Client: The target is an HPt domain-containing protein from Bacteroidota.

Target sequence: MEQPNLNYIKELSGGDAGFEKKLIGVVQTELPQEIAEYEGNMNDSAFAKAAENVHKIKHKLGIVGLEKGYELAIAYEDELKEGKSTLKEEFDSILTAVIHFIKDL

Starting nanobody, numbered sequentially: QVKLEESGGGLVQAGGSLRLSCAASGSISSISVYGWFRQAPGKEREFVADIWVFRGSTYYADSVKGRFTIYRDNYKNTVYLQMNSLKPEDTAVYYCNADDLVLSVEYWGQGTQVTVSS

Predicted complex (target, then binder):
């Protein structure tokens, strides 16, 4: 079962604690705002705008090591652009897990 | 400042192949992800494929899996999209994309037209 983790960040940082902290900070600052925008757009049924939010969010999923979550987000972004939201429940579950993970850092 | 320059588009018969190139220049040392998107007339721009620079991980839209391959040449700072078994529905303007996830900046190329005739 895939779990959020810091392996990508630590490998990319190569032992540079300052760089690692900066990248974690970017995720901690940006992801909650991106999720809030996504939720607002979904509540308004503004699926094309929500897809733009998912585009940015999926990169944060990749940074925290969610490879299958990244693939899901690719498919979700595409279906939202077509006015479909069949993957919403699964995507939102991933967001809940990631938000919990970044708060414990 | 990052500049992305696409090339390799053109007209090809269904079943044929094309290779798109995206040459990246400028402050590219911190680019995290390179990708290809496409936009057909009257449609939203859609994801095609991307490649994560550090680990080399690649991801594809379902519609192109098994037909398209994304790869990089580190020496030339060039990203390629090999497109095989082309279909008329692959007709679109293809855009190169680069994401700097540390600086939170995204760059786009001007696009290159791919037209697949039946």
């Amino acid at each position: 079962m895939e779990q959020p983790n810091l392996n990508y960040i630590k490998e990319l940082s190569g032992g540079d604690a300052g760089f690692e902290k900066k990248l974690i900070g970017v995720v901690q600052t940006e992801l909650p705002q991106e999720i809030a925008e996504y939720e607002g757009n979904m509540n308004d049924s503004a699926f094309a705008k929500a897809a733009e939010n998912v585009h940015k969010i999926k990169h944060k999923l990749g940074i925290v090591g969610l490879e299958k979550g990244y693939e899901l987000a690719i498919a979700y972004e595409d279906e939202l652009k077509e006015g479909k939201s069949t993957l919403k429940e699964e995507f939102d579950s991933i967001l809940t897990a990631v938000i919990h993970f970044i708060k414990d850092l | 400042q990052v500049k992305l320059e696409e090339s390799g588009g053109g007209l090809v018969q269904a079943g044929g192949s094309l290779r798109l190139s995206c040459a990246a220049s400028g402050s590219i040392s911190s680019i995290s992800v390179y990708g290809w998107f496409r936009q057909a007339p009257g449609k939203e721009r859609e994801f095609v494929a991307d490649i994560w620079v550090f680990r080399g991980s690649t991801y594809y839209a379902d519609s192109v899996k098994g037909r398209f391959t994304i790869y990089r040449d580190n020496y030339k700072n060039t990203v390629y999209l090999q497109m095989n078994s082309l279909k008329p529905e692959d007709t679109a303007v293809y855009y190169c994309n680069a994401d700097d996830l540390v600086l939170s900046v995204e760059y786009w190329g001007q696009g290159t037209q791919v037209t697949v005739s039946s």

Consultant: All structures and binding effects discussed here are computed predictions, not measurements.

Client: What happens with W52D and F54M in the binder's CDR2? Trp52 lies against target Tyr8, His59, Gly62, Ile63 and Tyr70, and Phe54 against target Tyr8, Glu11 and Leu12.

Consultant: Predicted binding is much weaker. Met54 keeps the phenylalanine's partners, but Asp52 reaches only target Tyr8, with a hydrogen bond. Losing the broad indole ring is the likelier cause, though the pair leaves that uncertain.

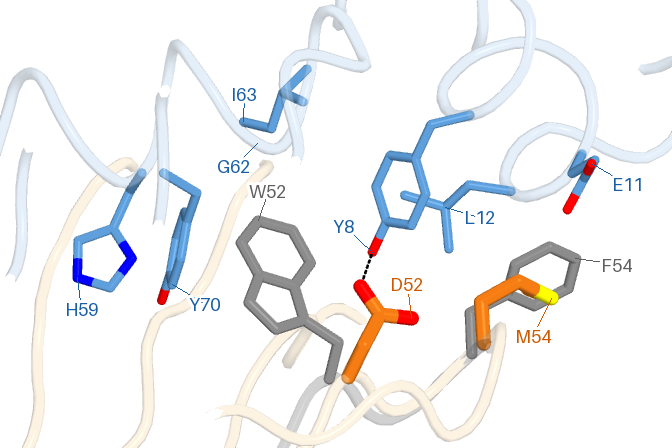
W52D and F54M near target Tyr8, Leu12 and Tyr70, with old side chains gray, new ones orange and target residues blue. In every panel, a dashed line is a polar contact in that particular model; the text follows the consensus of the predictions, so the two can differ.

Client: Suppose we pair W52H with L101F? Leu101, in CDR3, contacts target His59 and Ile63.

Consultant: Computed binding goes down sharply. His52 retains only target Tyr70, while Phe101 turns to target Leu12, Phe19 and Leu23. The smaller ring at 52 may leave a gap, but either change could contribute.

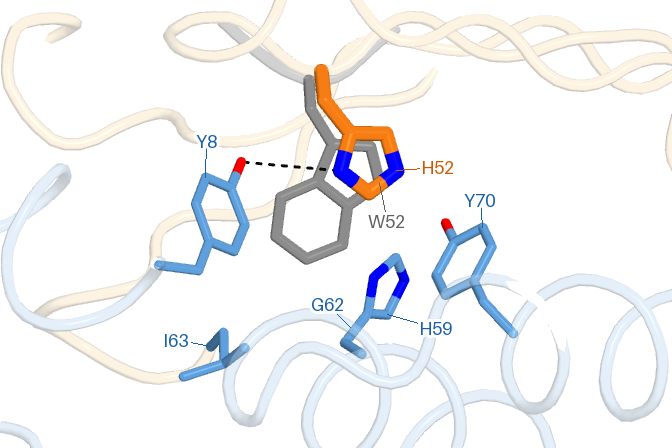
W52H with target Tyr8, His59, Gly62, Ile63 and Tyr70.

Client: Binder Tyr59, in CDR2, rests on target Tyr70, Glu71 and Ile74. What does Y59R do?

Consultant: It is expected to reduce affinity. Arg59 forms a salt bridge with target Glu67, but the pose shifts, and the framework loses contacts with target His55, Ile74 and Lys81. The new charge pair apparently cannot make up for the lost packing.

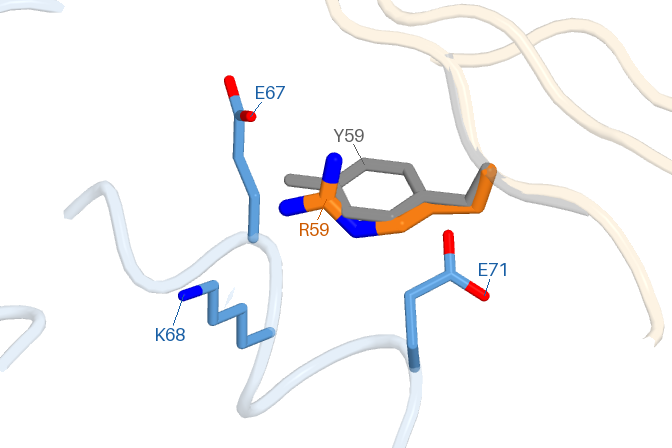
Y59R near target Glu67, Lys68 and Glu71, with the old binder laid onto the new pose.

Client: And Y59V, at the same tyrosine?

Consultant: Predicted affinity is far lower. Val59 touches the same target residues, so the contacts alone don't explain it. Perhaps a short branched side chain covers that helix less fully than a flat ring.

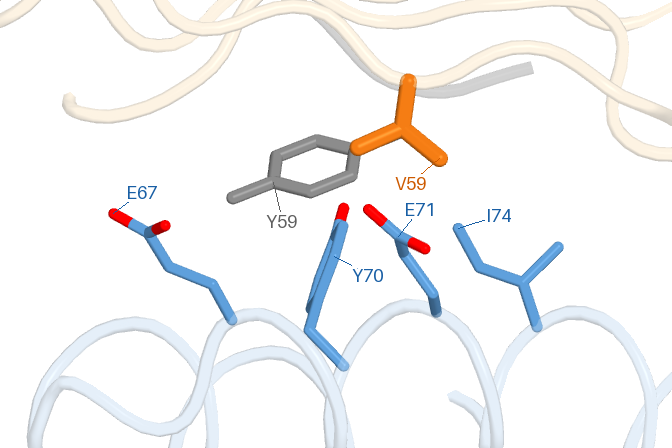
Y59V beside target Glu67, Tyr70, Glu71 and Ile74.

Client: F54Y adds a hydroxyl to the binder ring that meets target Tyr8, Glu11 and Leu12. How does it fare?

Consultant: The modelled interaction gets weaker. Tyr54 holds on to target Leu12 alone, and neighboring binder Arg55 loses its salt bridge to target Glu11. The hydroxyl may be hard to accommodate here, nudging the loop aside.

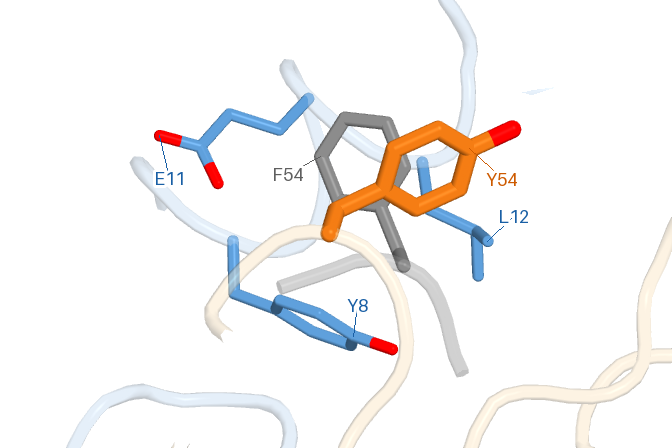
F54Y with target Tyr8, Glu11 and Leu12.

Client: Arg55 itself, also in CDR2, leans on target Tyr8 as well as pairing with Glu11. What about R55F?

Consultant: Computed binding goes down a long way. Phe55 lies against both target residues but cannot form a salt bridge, which suggests that the positive charge matters.

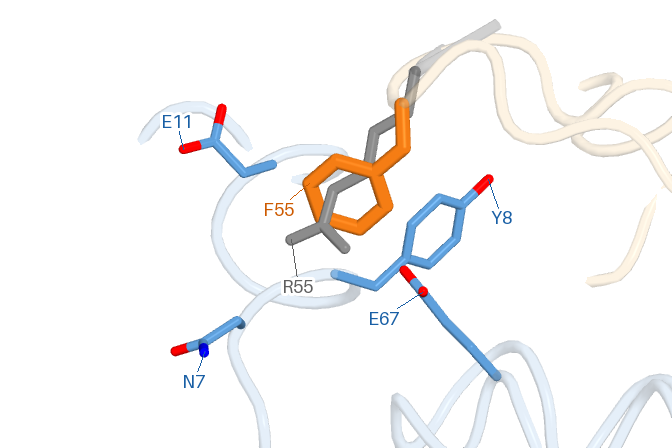
R55F among target Asn7, Tyr8, Glu11 and Glu67.

Client: How does R55M compare, with a flexible chain replacing that arginine?

Consultant: Here too, predicted binding is much weaker. Met55 contacts target Tyr8 and Glu11 without pairing charges, and binder Phe54 slips off Tyr8. Length and flexibility seem a poor substitute for charge.

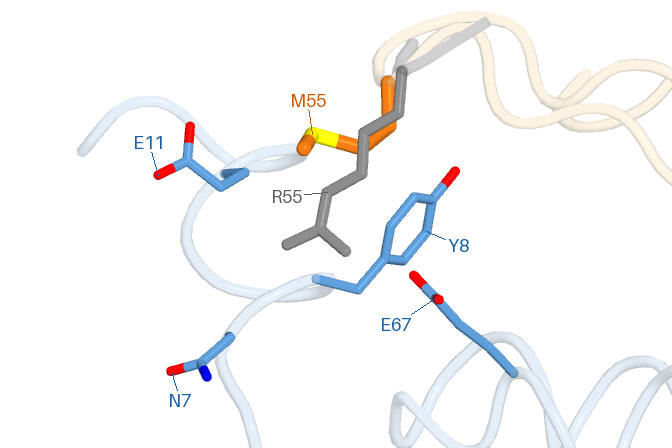
R55M among target Asn7, Tyr8, Glu11 and Glu67.

Client: Binder Asp50, in CDR2, touches target Tyr70 and hydrogen-bonds to it. What comes of D50Y?

Consultant: Predicted affinity is lower. Tyr50 spreads over target Tyr70, Glu71 and Ile74 and bonds to the Glu71 backbone, but the bond to Tyr70 goes. The binder also repositions, losing framework contacts with target His55 and Lys81. The ring may be too bulky for the original fit.

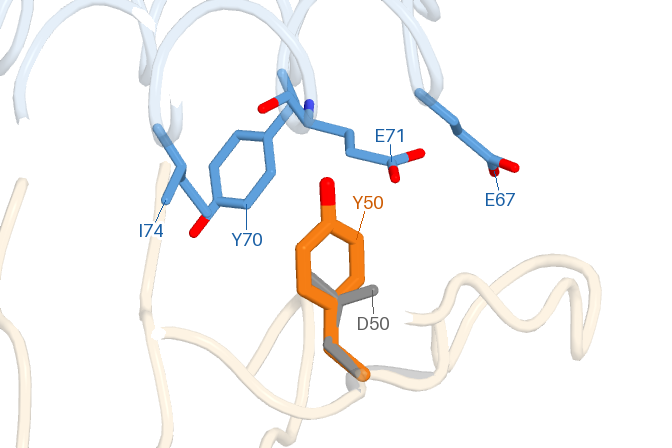
D50Y near target Glu67, Tyr70, Glu71 and Ile74, with the old binder laid onto the new pose.

Client: Ser57, in CDR2, has no consistent contact with the target. What does S57N do?

Consultant: Predicted binding is stronger, and this variant becomes the reference. Asn57 just grazes target Glu67. Elsewhere, binder Val102 picks up target Lys22, while binder Asp99 loses its hydrogen bond to target His59. A longer polar side chain may suit the acidic neighbor, but so light a contact hardly explains the gain.

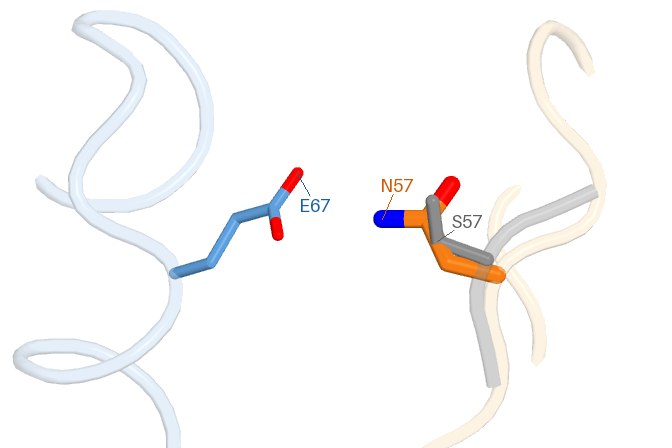
S57N beside target Glu67.

Client: What about V33T with V102S? Val33, in CDR1, brushes target His59 and Tyr70, and Val102, in CDR3, sits against target Phe19 and Lys22.

Consultant: Together they are expected to reduce affinity. Thr33 settles on target His59, but Ser102 leaves Phe19 and only skims target Lys22 and Val26. Binder Trp52 also loses target His59, Ile63 and a hydrogen bond to Tyr70. Serine probably suits the nonpolar patch poorly, although the two effects can't be separated.

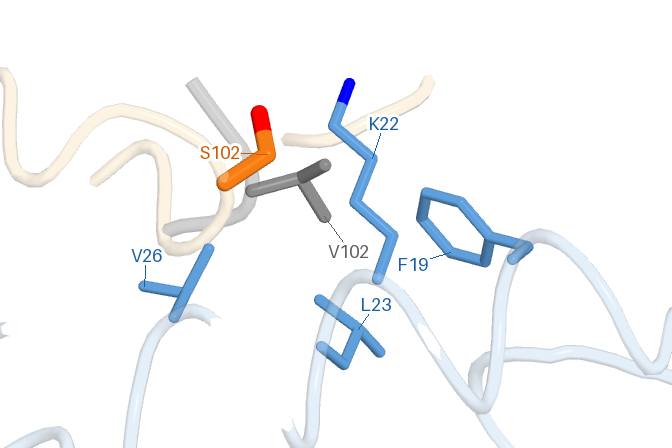
V102S with target Phe19, Lys22, Leu23 and Val26.

Client: And W52H alone? In the reference, Trp52 spans the target from Tyr8 to Tyr70 and hydrogen-bonds to the latter.

Consultant: The modelled interaction gets much weaker. His52 contacts only target Tyr70, and new links from binder Arg55 and Asn57 to target Glu67 don't compensate. This change is damaging by itself, probably because the smaller ring cannot bridge the target's helices.

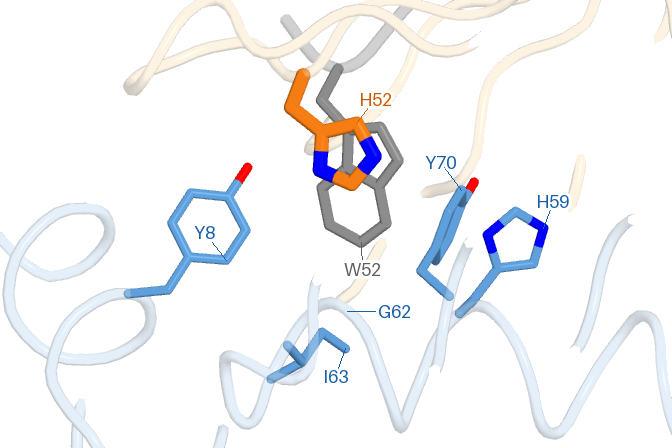
W52H with target Tyr8, His59, Gly62, Ile63 and Tyr70.

Client: R55Y puts a ring with a hydrogen-bond donor where the arginine meets target Tyr8 and Glu11. What is the prediction?

Consultant: A large drop: computed binding goes down much as it does with phenylalanine and methionine. Tyr55 touches both target residues, but again there is no salt bridge. The missing charge is the simplest explanation for all three.

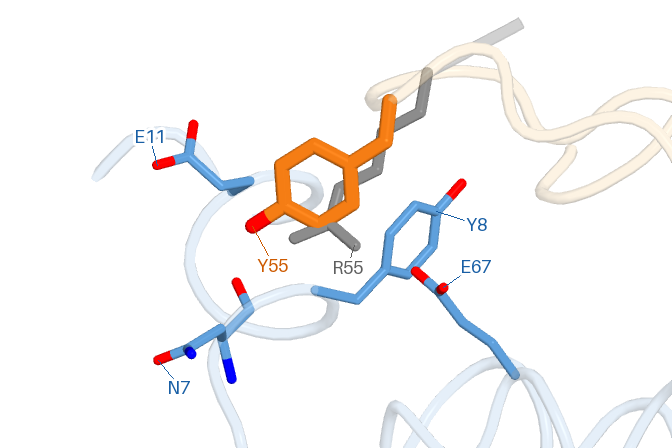
R55Y among target Asn7, Tyr8, Glu11 and Glu67.

Client: Binder Asp99, in CDR3, now lies against target His59 without a hydrogen bond. What follows from D99Y?

Consultant: It is expected to enhance affinity, so it joins S57N in the reference. Tyr99 rests on target His59, which binder Trp52 and Leu101 no longer touch. Binder Arg55 gains a salt bridge to target Glu67, and Asn57 a hydrogen bond to it. An aromatic ring plausibly covers the histidine better than a carboxylate does.

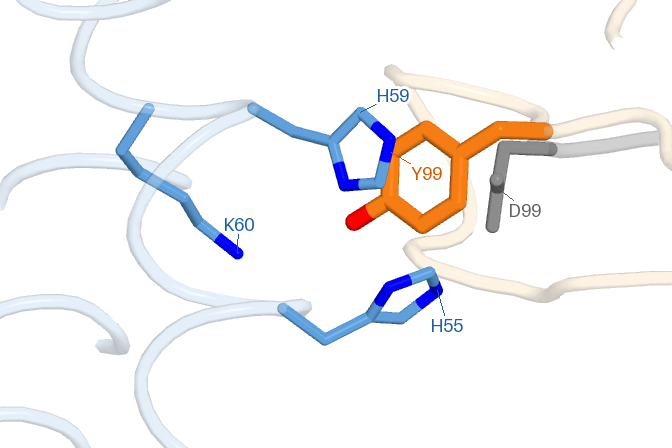
D99Y near target His55, His59 and Lys60.

Client: That leaves Trp52 on target Tyr8, Gly62 and Tyr70, still hydrogen-bonded to Tyr70. How does W52A do?

Consultant: Predicted affinity is far lower. Ala52 makes no lasting contact with the target. Glycine has no side chain, so target Gly62 probably leaves a hollow that an indole can fill and a methyl group cannot.

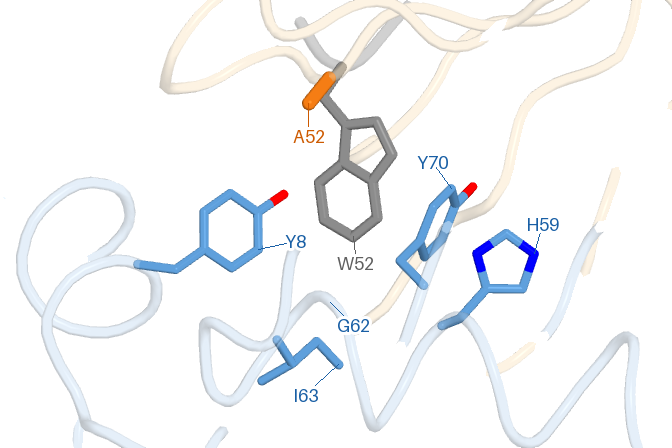
W52A with target Tyr8, His59, Gly62, Ile63 and Tyr70.

Client: What if CDR3 takes L101F and V102L together? Leu101 currently touches target Tyr8 and Ile63, and Val102 target Phe19 and Lys22.

Consultant: Predicted binding is about the same, so the reference stays. Phe101 reaches target Leu23, Val26, Val27, His59, Lys60 and Ile63, and Leu102 adds Leu23. However, binder Arg55 loses target Glu67, and binder Phe54 loses target Tyr8. Gains and losses may cancel.

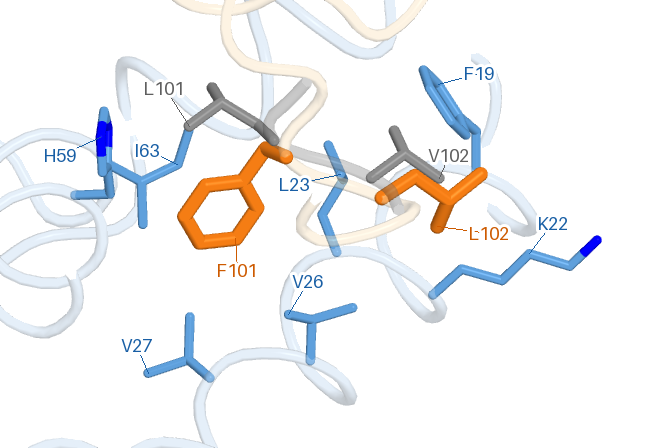
L101F and V102L near target Phe19, Leu23, Val26, His59 and Ile63.

Client: And V102L by itself, at that Phe19 and Lys22 patch on the target?

Consultant: Computed binding is essentially unchanged, and the valine stays. Leu102 keeps both partners and adds target Leu23. The patch seems to accept either aliphatic side chain without rewarding extra size.

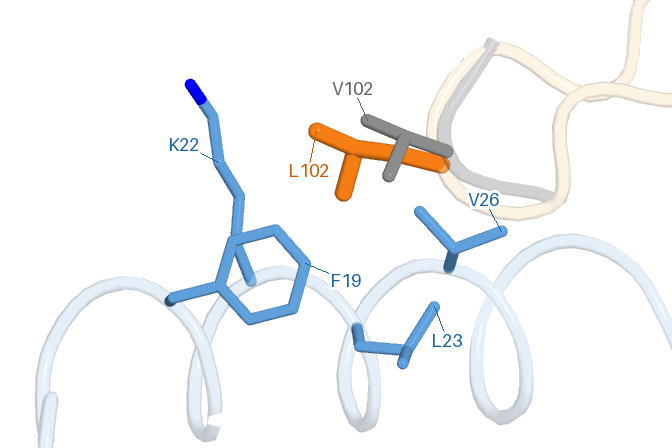
V102L with target Phe19, Lys22, Leu23 and Val26.

Client: What about S32N with F54L? Ser32, in CDR1, has no regular target partner, while Phe54 contacts target Tyr8, Glu11 and Leu12.

Consultant: The modelled interaction gets stronger, and both changes enter the reference. Leu54 keeps the same partners, and Asn32 lightly touches target Tyr8 and Leu12. Binder Leu101 regains target His59, though Asn57 loses its bond to target Glu67. The pair may fit this helix more snugly, but neither change can be credited alone.

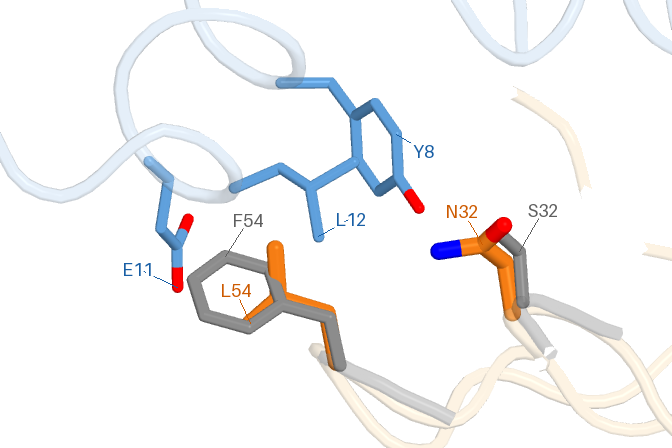
F54L and S32N beside target Tyr8, Glu11 and Leu12.

Client: With Leu54 on those same target residues, what does L54Y do?

Consultant: Computed binding goes down. As with F54Y, the tyrosine keeps only target Leu12, and a restored bond from binder Asn57 to target Glu67 doesn't offset that. Tyrosine's length or polar tip probably keeps it from settling against target Tyr8 and Glu11.

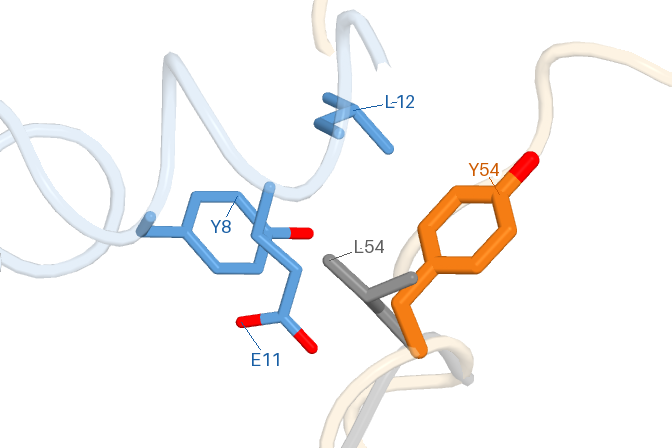
L54Y with target Tyr8, Glu11 and Leu12.

Client: How does W52T fare, replacing the indole on target Tyr8, Gly62 and Tyr70 with a small polar side chain?

Consultant: It is expected to reduce affinity greatly. Thr52 makes only glancing contact with target Tyr8, and framework Glu44 loses target Lys81. Like the other replacements here, threonine appears too small for the space.

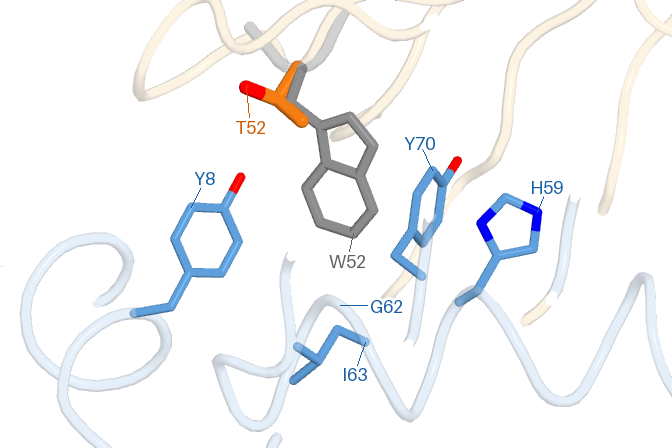
W52T with target Tyr8, His59, Gly62, Ile63 and Tyr70.

Client: Which design comes out best overall?

Consultant: The one carrying S32N, F54L, S57N and D99Y. Its predicted binding is much stronger than that of the starting nanobody, and its interface is modelled with confidence.

Final sequence: QVKLEESGGGLVQAGGSLRLSCAASGSISSINVYGWFRQAPGKEREFVADIWVLRGNTYYADSVKGRFTIYRDNYKNTVYLQMNSLKPEDTAVYYCNAYDLVLSVEYWGQGTQVTVSS

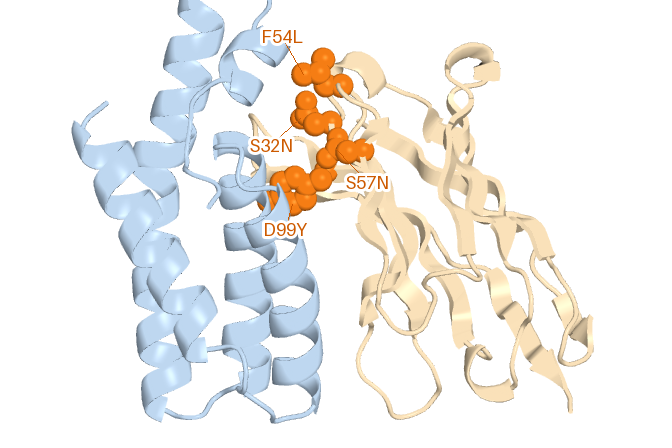
The whole final complex, with the target pale blue, the binder pale orange and the side chains that differ from the start as orange spheres.

Client: So what does this target want from a binder?

Consultant: The predictions favor a CDR2 that combines broad rings with a positive charge. That means tryptophan at 52, across target Tyr8, Gly62 and Tyr70; arginine at 55, pairing with target Glu11 and Glu67; and tyrosine at 59, over target Tyr70 and Ile74. They also favor keeping the small Asp50, bonded to target Tyr70, and a nonpolar residue at 54 against target Leu12. Asparagine is preferred to serine at 57, and at 32 it helps or is tolerated in company with Leu54.

In CDR3, they favor tyrosine at 99 on target His59 and nonpolar side chains at 101 and 102, facing target Ile63 and Phe19, where extra bulk brings no clear predicted gain. Binder Ser104 and Glu106 add hydrogen bonds, and the framework meets target His55, Ile74 and Lys81, though none of these binder positions is varied.

The predictions argue against shrinking 52, removing the charge at 55, putting valine or arginine at 59, and placing tyrosine at 50 or 54. They also discourage new contacts that come at the price of pulling the framework off the target.